Mutating an antibody Fv against a DUF2132 domain-containing protein

The target was a DUF2132 domain-containing protein: MHHDPLHGVKLAEILTLLEKTLGWKTMGETLNINCFINHPRLKSSLTFLRKTPWARTKVEILYLKTFHAHHPATKKLVRNLIEQKKNNTPQKAPEADTFNWPNLKNK

The starting Fv, with heavy (HC) and light (LC) chains each numbered sequentially: VH: QVQLVQSGAEVKKPGASVKVSCKASGYDFTYFLNHWVRQAPGQRLEWMGDIVVALGSAGYNQKFKGRVTITRDTSASTAYMELSSLRSEDTAVYYCARLKNFVLSSWGQGTLVTVSS VL: DIVMTQSPLSLPVTPGEPASISCRSRQSLQEDFGVVRLAWYLQKPGQSPQLLIYKASDRASGVPDRFSGSGSGTDFTLKISRVEAEDVGVYYCFQFESAPPTFGGGTKLEIK

Structure prediction before any mutation:
């Protein structure tokens, strides 16, 4: 197995699965993200996440822990995401429709 | 009303396989994880594995990885757990459960599998 | 695997008296986003487990307020303020924070 659970998964797919599974309110309260609480919409939430690396990282961690908790790569991915968020300076957002873990891909 | 209905009790010989079904109703089966937990007589509950129904991706407790297979049929709103190479110590009640809001909130009624000569 | 250890293993209680059940994890349960994925279940004789407490302290729908949960890190407690006859059964703690999810060994609550 050379692929991780985030490889090739679009941010829109992540957000849709999370919303369907948890609902906007649970997501917003869990992640402390106001746009999921105040009049949440898929399009506006995607726009926000694409521009907001710390929020996107929270969503990706939640996705991994919700849907891929048992996957061999998940523990390391979550740790890397947590370290990236802790030490993050403003960076250009990842590609809008494709999530790739920069240092975890096996190309 | 959320409901998980499992297939009936099974009696098997050592070396055989068993496949337990778990039919979901009262919720959108596709968007929730389906989990499997067993309980041998007088023993604690033991997590076996799960499946992310939307993705078809299953994960297993390493104790069972070589013998357990979890699948689903989304059109039938049904998950399946198959345990192969049965041993007498596999005699247990097998439960399916739905994960919602980070907990196993709804459980099937259980399926007794008895493995004996 | 995170080992979950419960105490006591058997808990005989006089009706109307309080009960307290401990659950300890070998490793700290990380609080992702301030949420601890620690639950308590009651399995009454001959029944499937039923959810009592989730997120360490939140009561599930329909669970009487005499049940309460608390704790963080490695130490978690379930309390019953006044035990009733219908509370008989085996209580399990369950962590879903780290794969694989694991249950405690159980605490059998009995009426003496």

All structures and binding effects described here were predicted by computation, not measured.

Mutant 1 put tyrosine in place of HC Leu55, aspartate in place of LC Glu31 and tryptophan in place of LC Asp32. The leucine had touched target Leu17, the glutamate had no lasting contact, and LC Asp32 had formed a salt bridge with target Lys65. Per the model, binding moved upward from the start, and this mutant became the reference, the best design so far and the base for further mutations. HC Tyr55 hydrogen-bonded to target Tyr63 and met His68, while LC Trp32 lay against target Lys58, Ile61, Ile82 and Lys85. LC Asp31 found no partner. A broad ring plausibly suited those isoleucines and lysine stems, though no mutation was tested alone.

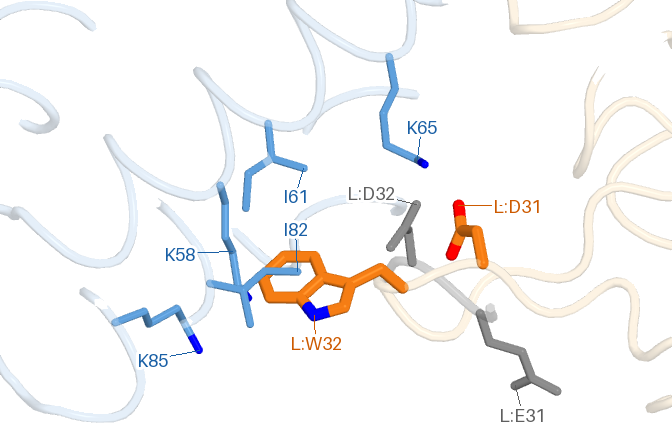
LC Trp32 and Asp31 (orange) in place of Asp32 and Glu31 (gray), with target Lys58, Ile61, Lys65, Ile82 and Lys85 (blue). Each close-up shows one of several predicted models, with close polar atoms joined by dashes; a bond that most other predictions lack is treated as absent in the text.

Mutant 2 had leucine in place of HC Tyr31 and phenylalanine in place of HC Tyr55. The first tyrosine had touched target Leu17 and Lys20, with a backbone hydrogen bond to Thr21; the second had engaged target Tyr63 and His68. This sequence was predicted to bind more loosely, and the reference stood. HC Leu31 lost only the target Leu17 contact, while HC Phe55 left its partners for that same leucine. Either mutation could have been responsible.

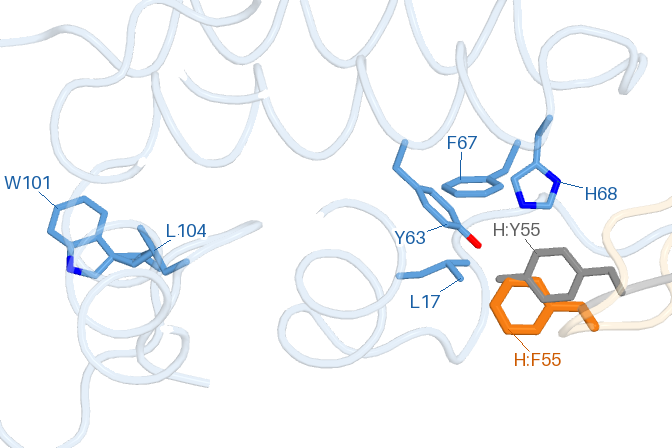
Phenylalanine in place of HC Tyr55, with target Leu17, Tyr63, Phe67 and His68.

Mutant 3 carried only isoleucine in place of HC Tyr31, the neighbor of target Leu17, Lys20 and Thr21. Computed affinity moved downward, and the mutation was dropped. Isoleucine retained just the Lys20 contact, so the shorter, branched side chain probably could not span the same surface.

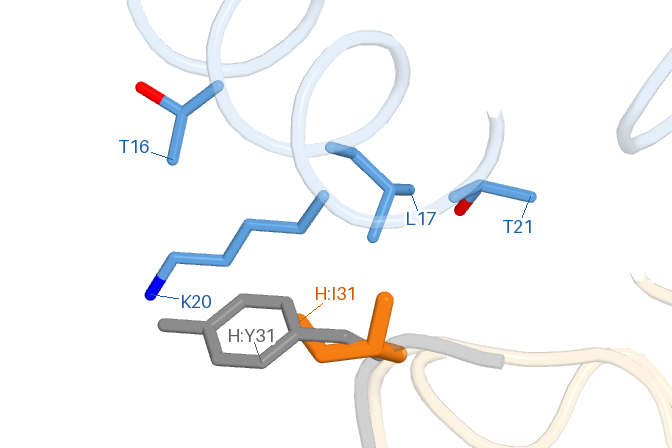
Isoleucine in place of HC Tyr31, with target Thr16, Leu17, Lys20 and Thr21.

Mutant 4 had histidine in place of HC Tyr31, which had spanned target Leu17 and Lys20. Predicted binding was impaired, and tyrosine stayed. Histidine kept target Lys20 and the backbone bond to Thr21 but missed Leu17, although HC Tyr55 gained contact with target Tyr63. Lost reach toward Leu17 seemed the common cost at HC position 31.

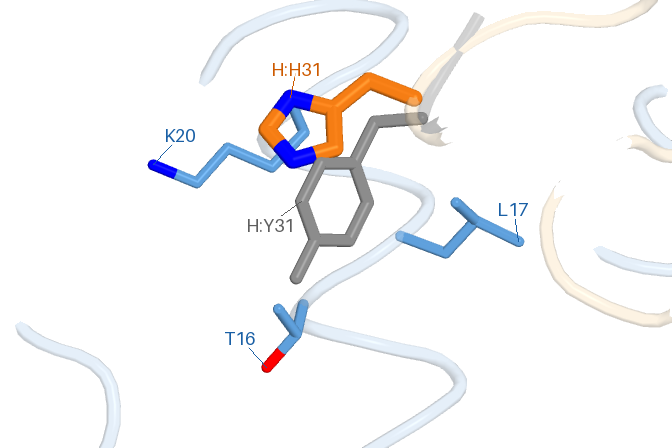
Histidine in place of HC Tyr31, with target Thr16, Leu17 and Lys20.

Mutant 5 put, on the HC, tyrosine in place of Leu33, glycine in place of Lys100, and arginines in place of Tyr55 and Asn101. In that order, the old residues had touched target Phe67, grazed Lys20 and Thr21, engaged Tyr63 and His68, and hydrogen-bonded to Thr21 and Thr26. According to the prediction, it bound worse than the reference and was set aside. HC Tyr33 bonded to target Tyr63 and His68, HC Arg55 paired with target Glu13, and HC Arg101 bonded to target Leu22 and Thr26. However, the Fv shifted, separating HC Val52 from target Phe67 and breaking the bond from HC Tyr31 to target Thr21. The new polar contacts may not have repaid that disruption.

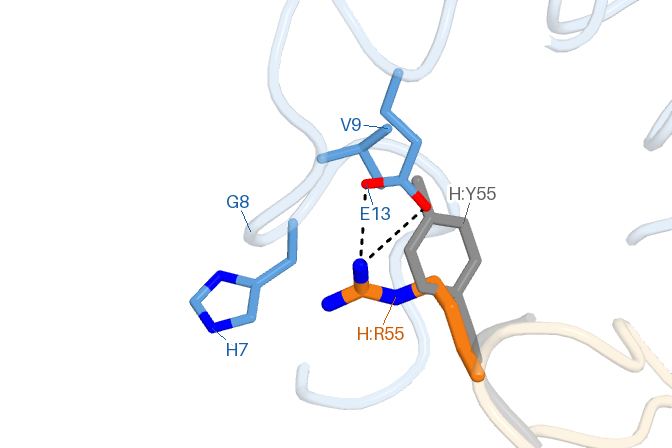
Arginine in place of HC Tyr55, the old binder overlaid on the new pose, with target Val9 and Glu13.

Mutant 6 had arginine in place of LC Asp58, which had no consistent target contact. The complex was expected to form about as readily, so the reference was unchanged. The arginine made a salt bridge with target Glu29, and HC Tyr55 gained a hydrogen bond to target Glu13. Surface charge pairs often barely repay the water they displace, which may have applied here.

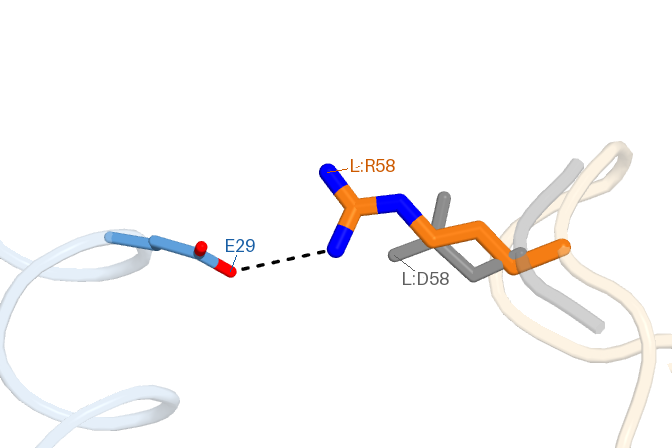
Arginine in place of LC Asp58, with target Glu29.

Mutant 7 had proline in place of HC Gly59, which had only brushed target His70. Modelled binding moved upward, making this the new reference. Proline rested against His70, HC Val52 reached target His68, and HC Tyr55 gained target Val9 and Glu13, while HC Tyr31 lost its backbone bond to target Thr21. The ring may have helped by adding surface or by stiffening the backbone.

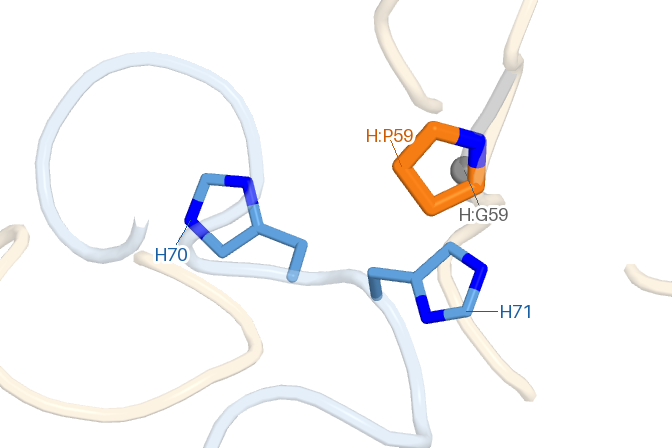
Proline in place of HC Gly59, the old binder overlaid on the new pose, with target His70 and His71.

Mutant 8 put isoleucine in place of HC Thr30, glycine in place of HC Ala54, leucine in place of LC Phe33 and glutamate in place of LC Arg37. Both HC residues had skimmed target Leu17. The phenylalanine had nestled among target Thr30, Leu31, Lys58, Ile61 and Leu62, and the arginine had bonded to the target Lys65 backbone. This sequence bound more loosely in the model and was not kept. The Fv moved, making new HC contacts with target Phe99, Trp101 and Asn103. LC Leu33 lost target Thr30, and LC Glu37 lost the backbone bond. Those losses plausibly mattered, though neither was isolated.

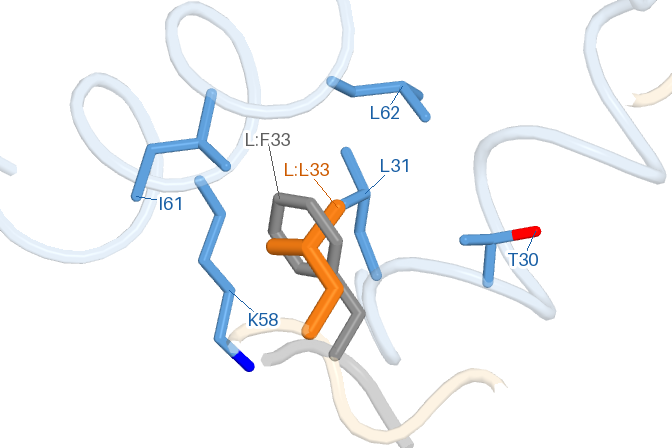
Leucine in place of LC Phe33, with target Thr30, Leu31, Lys58, Ile61 and Leu62.

Mutant 9 had threonine in place of HC Ser57, glycine in place of HC Pro59, aspartate in place of LC Phe33 and arginine in place of LC Pro101. The serine had grazed target His68 and His71, both prolines had touched target His70, and the phenylalanine had filled its largely nonpolar patch. Predicted affinity moved downward, and the reference held. Both proline contacts faded, HC Thr57 had no steady partner, and LC Asp33 kept only target Thr30. A small charged group likely suited that patch poorly.

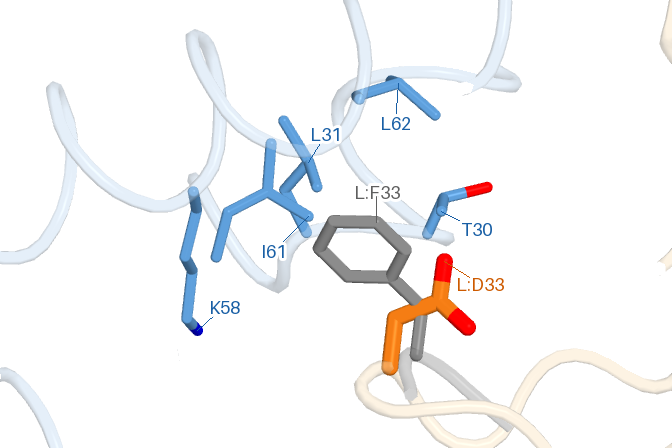
Aspartate in place of LC Phe33, with target Thr30, Leu31, Lys58, Ile61 and Leu62.

Mutant 10 had isoleucine in place of HC Asp50, histidine in place of HC Phe102 and asparagine in place of LC Phe33. These had respectively hydrogen-bonded to target His70, touched target Leu22, Thr26 and Leu62, and covered the patch around target Ile61. Predicted binding was severely impaired, and the mutant was discarded. The Fv could not be placed reliably, so contacts offered no explanation. Making both aromatic neighbors of target Leu62 polar may have removed a hydrophobic anchor.

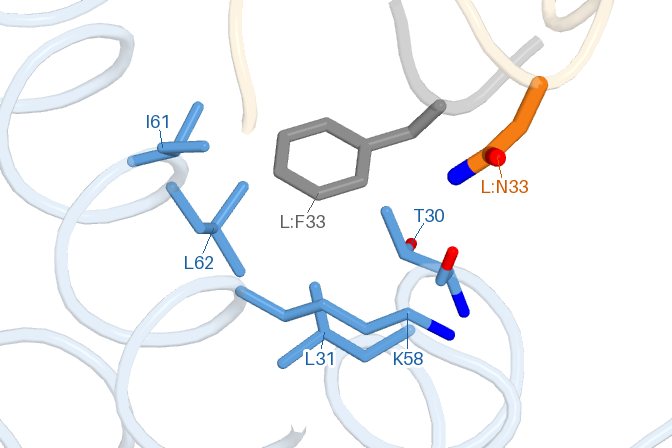
Asparagine in place of LC Phe33, overlaid on the earlier pose, with target Thr30, Leu31, Lys58, Ile61 and Leu62.

Mutant 11 had glycine in place of HC Pro59 and leucine in place of LC Ala99; both old residues had touched target His70. According to the prediction, it bound better than the reference and replaced it. LC Leu99 covered target Ala69 and His70. The Fv resettled, bringing HC Tyr55 onto target Tyr63, Phe67 and His68 while shedding some other HC contacts. Only the leucine distinguished this design from mutant 1, so the gain over that design was its own, probably through added nonpolar surface.

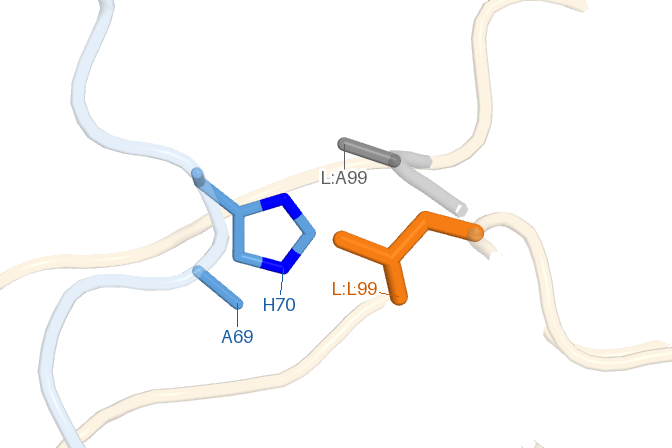
Leucine in place of LC Ala99, with target Ala69 and His70.

Mutant 12 put aspartate in place of HC Tyr31, still beside target Leu17 and Lys20, and asparagine in place of HC Phe32, which had leaned on target Thr21. The complex was expected to form less readily, and the reference remained. HC Asp31 lost target Leu17, HC Asn32 made no lasting contact, and HC Asn101 and Phe102 gave up some packing. New contacts from HC Ala54 to target Leu17 and LC Lys55 to target Glu29 apparently did not make up for removing both rings.

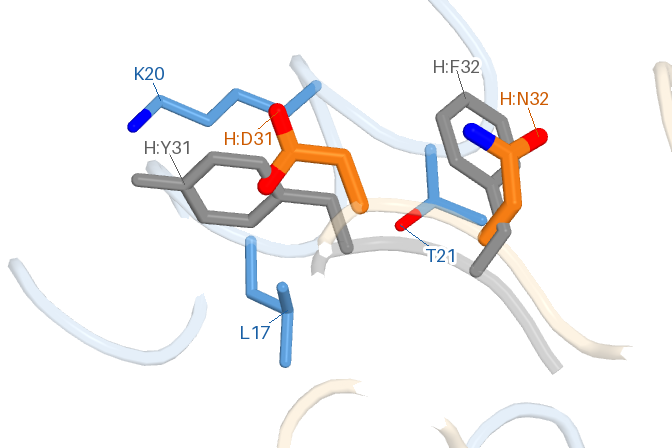
Aspartate and asparagine in place of HC Tyr31 and Phe32, with target Leu17, Lys20 and Thr21.

Mutant 13 had aspartate in place of HC Tyr31, asparagine in place of HC Leu33, valine in place of HC Ala54 and aspartate in place of LC Ser98. The tyrosine had engaged target Leu17, Lys20 and Thr21, and the leucine target Phe67; the others had no steady partners. Computed affinity moved upward, and this became the reference. HC Asp31 kept target Lys20 and Thr21, HC Asn33 bonded to the target Thr66 backbone, and LC Asp98 grazed target Lys75. HC Val54 bridged target Leu17 and Phe67, perhaps taking over the packing given up by tyrosine and leucine, though it was not tested alone.

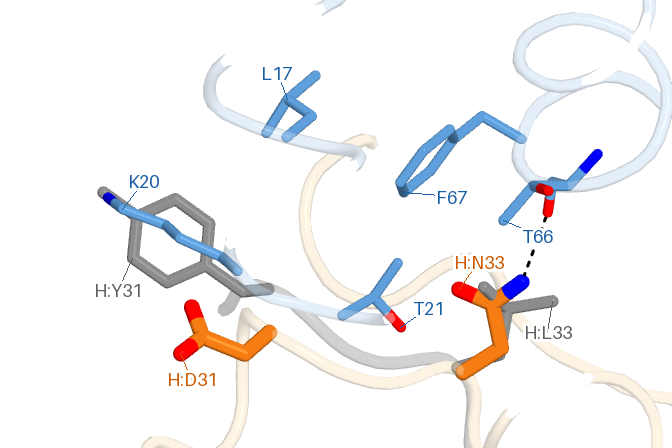
Aspartate and asparagine in place of HC Tyr31 and Leu33, with target Leu17, Lys20, Thr21, Thr66 and Phe67.

Mutant 14 had serine in place of HC Gly59 and tyrosine in place of LC Asp98, which had lightly touched target His70 and Lys75, respectively. Modelled binding fell sharply, and neither mutation was kept. Serine bonded to the backbone of target His70 and His71, tyrosine found no partner, and HC Asp31 and Asn33 gained polar contacts. Meanwhile, HC Val52 and Val54 left target Phe67, and HC Tyr55 no longer lay against target Tyr63. Lost packing may have contributed, but the contacts did not explain so large a drop.

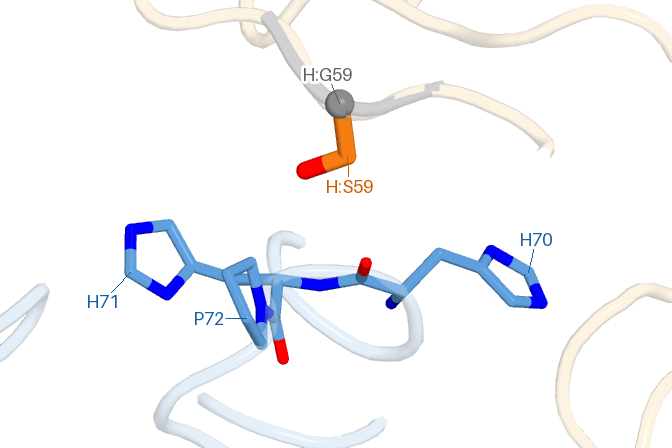
Serine in place of HC Gly59, the old binder overlaid on the new pose, with target His70, His71 and Pro72.

Mutant 15 had phenylalanine in place of HC Tyr55, which had hydrogen-bonded to target Glu13 and Tyr63 and rested against Tyr63, Phe67 and His68. Predicted binding was roughly preserved, and the reference stayed. Phenylalanine touched target Leu17, Phe67 and His68 without those bonds, suggesting that the hydroxyl was dispensable here.

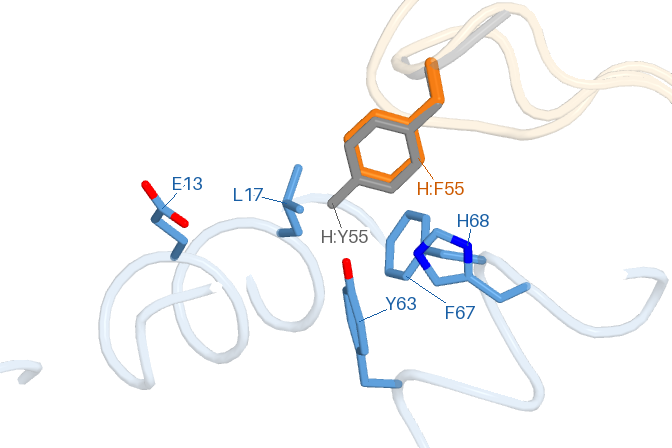
Phenylalanine in place of HC Tyr55, with target Glu13, Leu17, Tyr63, Phe67 and His68.

The best design was mutant 13, predicted to bind far better than the start, with a confidently modelled interface. It had acquired HC Asp31, Asn33, Val54 and Tyr55, and LC Asp31, Trp32, Asp98 and Leu99.

Its sequence: VH: QVQLVQSGAEVKKPGASVKVSCKASGYDFTDFNNHWVRQAPGQRLEWMGDIVVVYGSAGYNQKFKGRVTITRDTSASTAYMELSSLRSEDTAVYYCARLKNFVLSSWGQGTLVTVSS VL: DIVMTQSPLSLPVTPGEPASISCRSRQSLQDWFGVVRLAWYLQKPGQSPQLLIYKASDRASGVPDRFSGSGSGTDFTLKISRVEAEDVGVYYCFQFEDLPPTFGGGTKLEIK

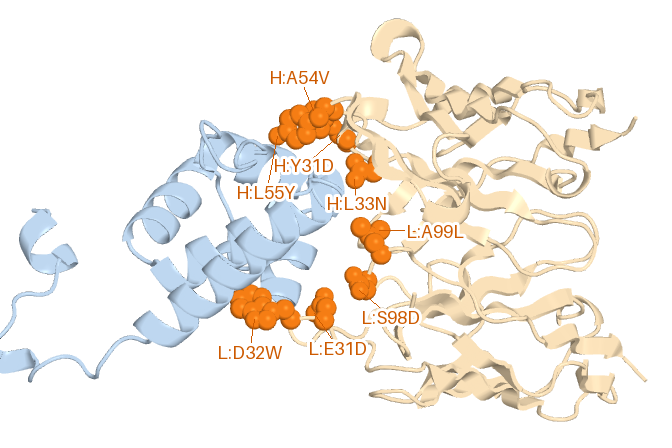
The final complex, with the target pale blue, the binder pale orange and side chains differing from the start as orange spheres.

Overall, the predictions favored nonpolar coverage of the target's helices: aromatic LC Trp32 and Phe33 around target Lys58 and Ile61, HC Phe102 on target Leu62, and HC Phe32 on target Thr21. Around target Phe67, they favored HC Val52 and Val54 with either tyrosine or phenylalanine at HC position 55, and the target Ala69 and His70 loop preferred leucine to alanine at LC position 99. HC Tyr31 was replaced successfully only in a combination where HC Val54 covered target Leu17. Hydrogen bonds from HC Asn33 and Asp50 to target Thr66 and His70 accompanied this packing.

The predictions disfavored combinations that made LC Phe33, HC Phe32 or HC Phe102 smaller or polar, and the pairing of HC Ser59 with LC Tyr98. They gave little reason to add surface salt bridges, or to trade packing on target Phe67 for extra hydrogen bonds.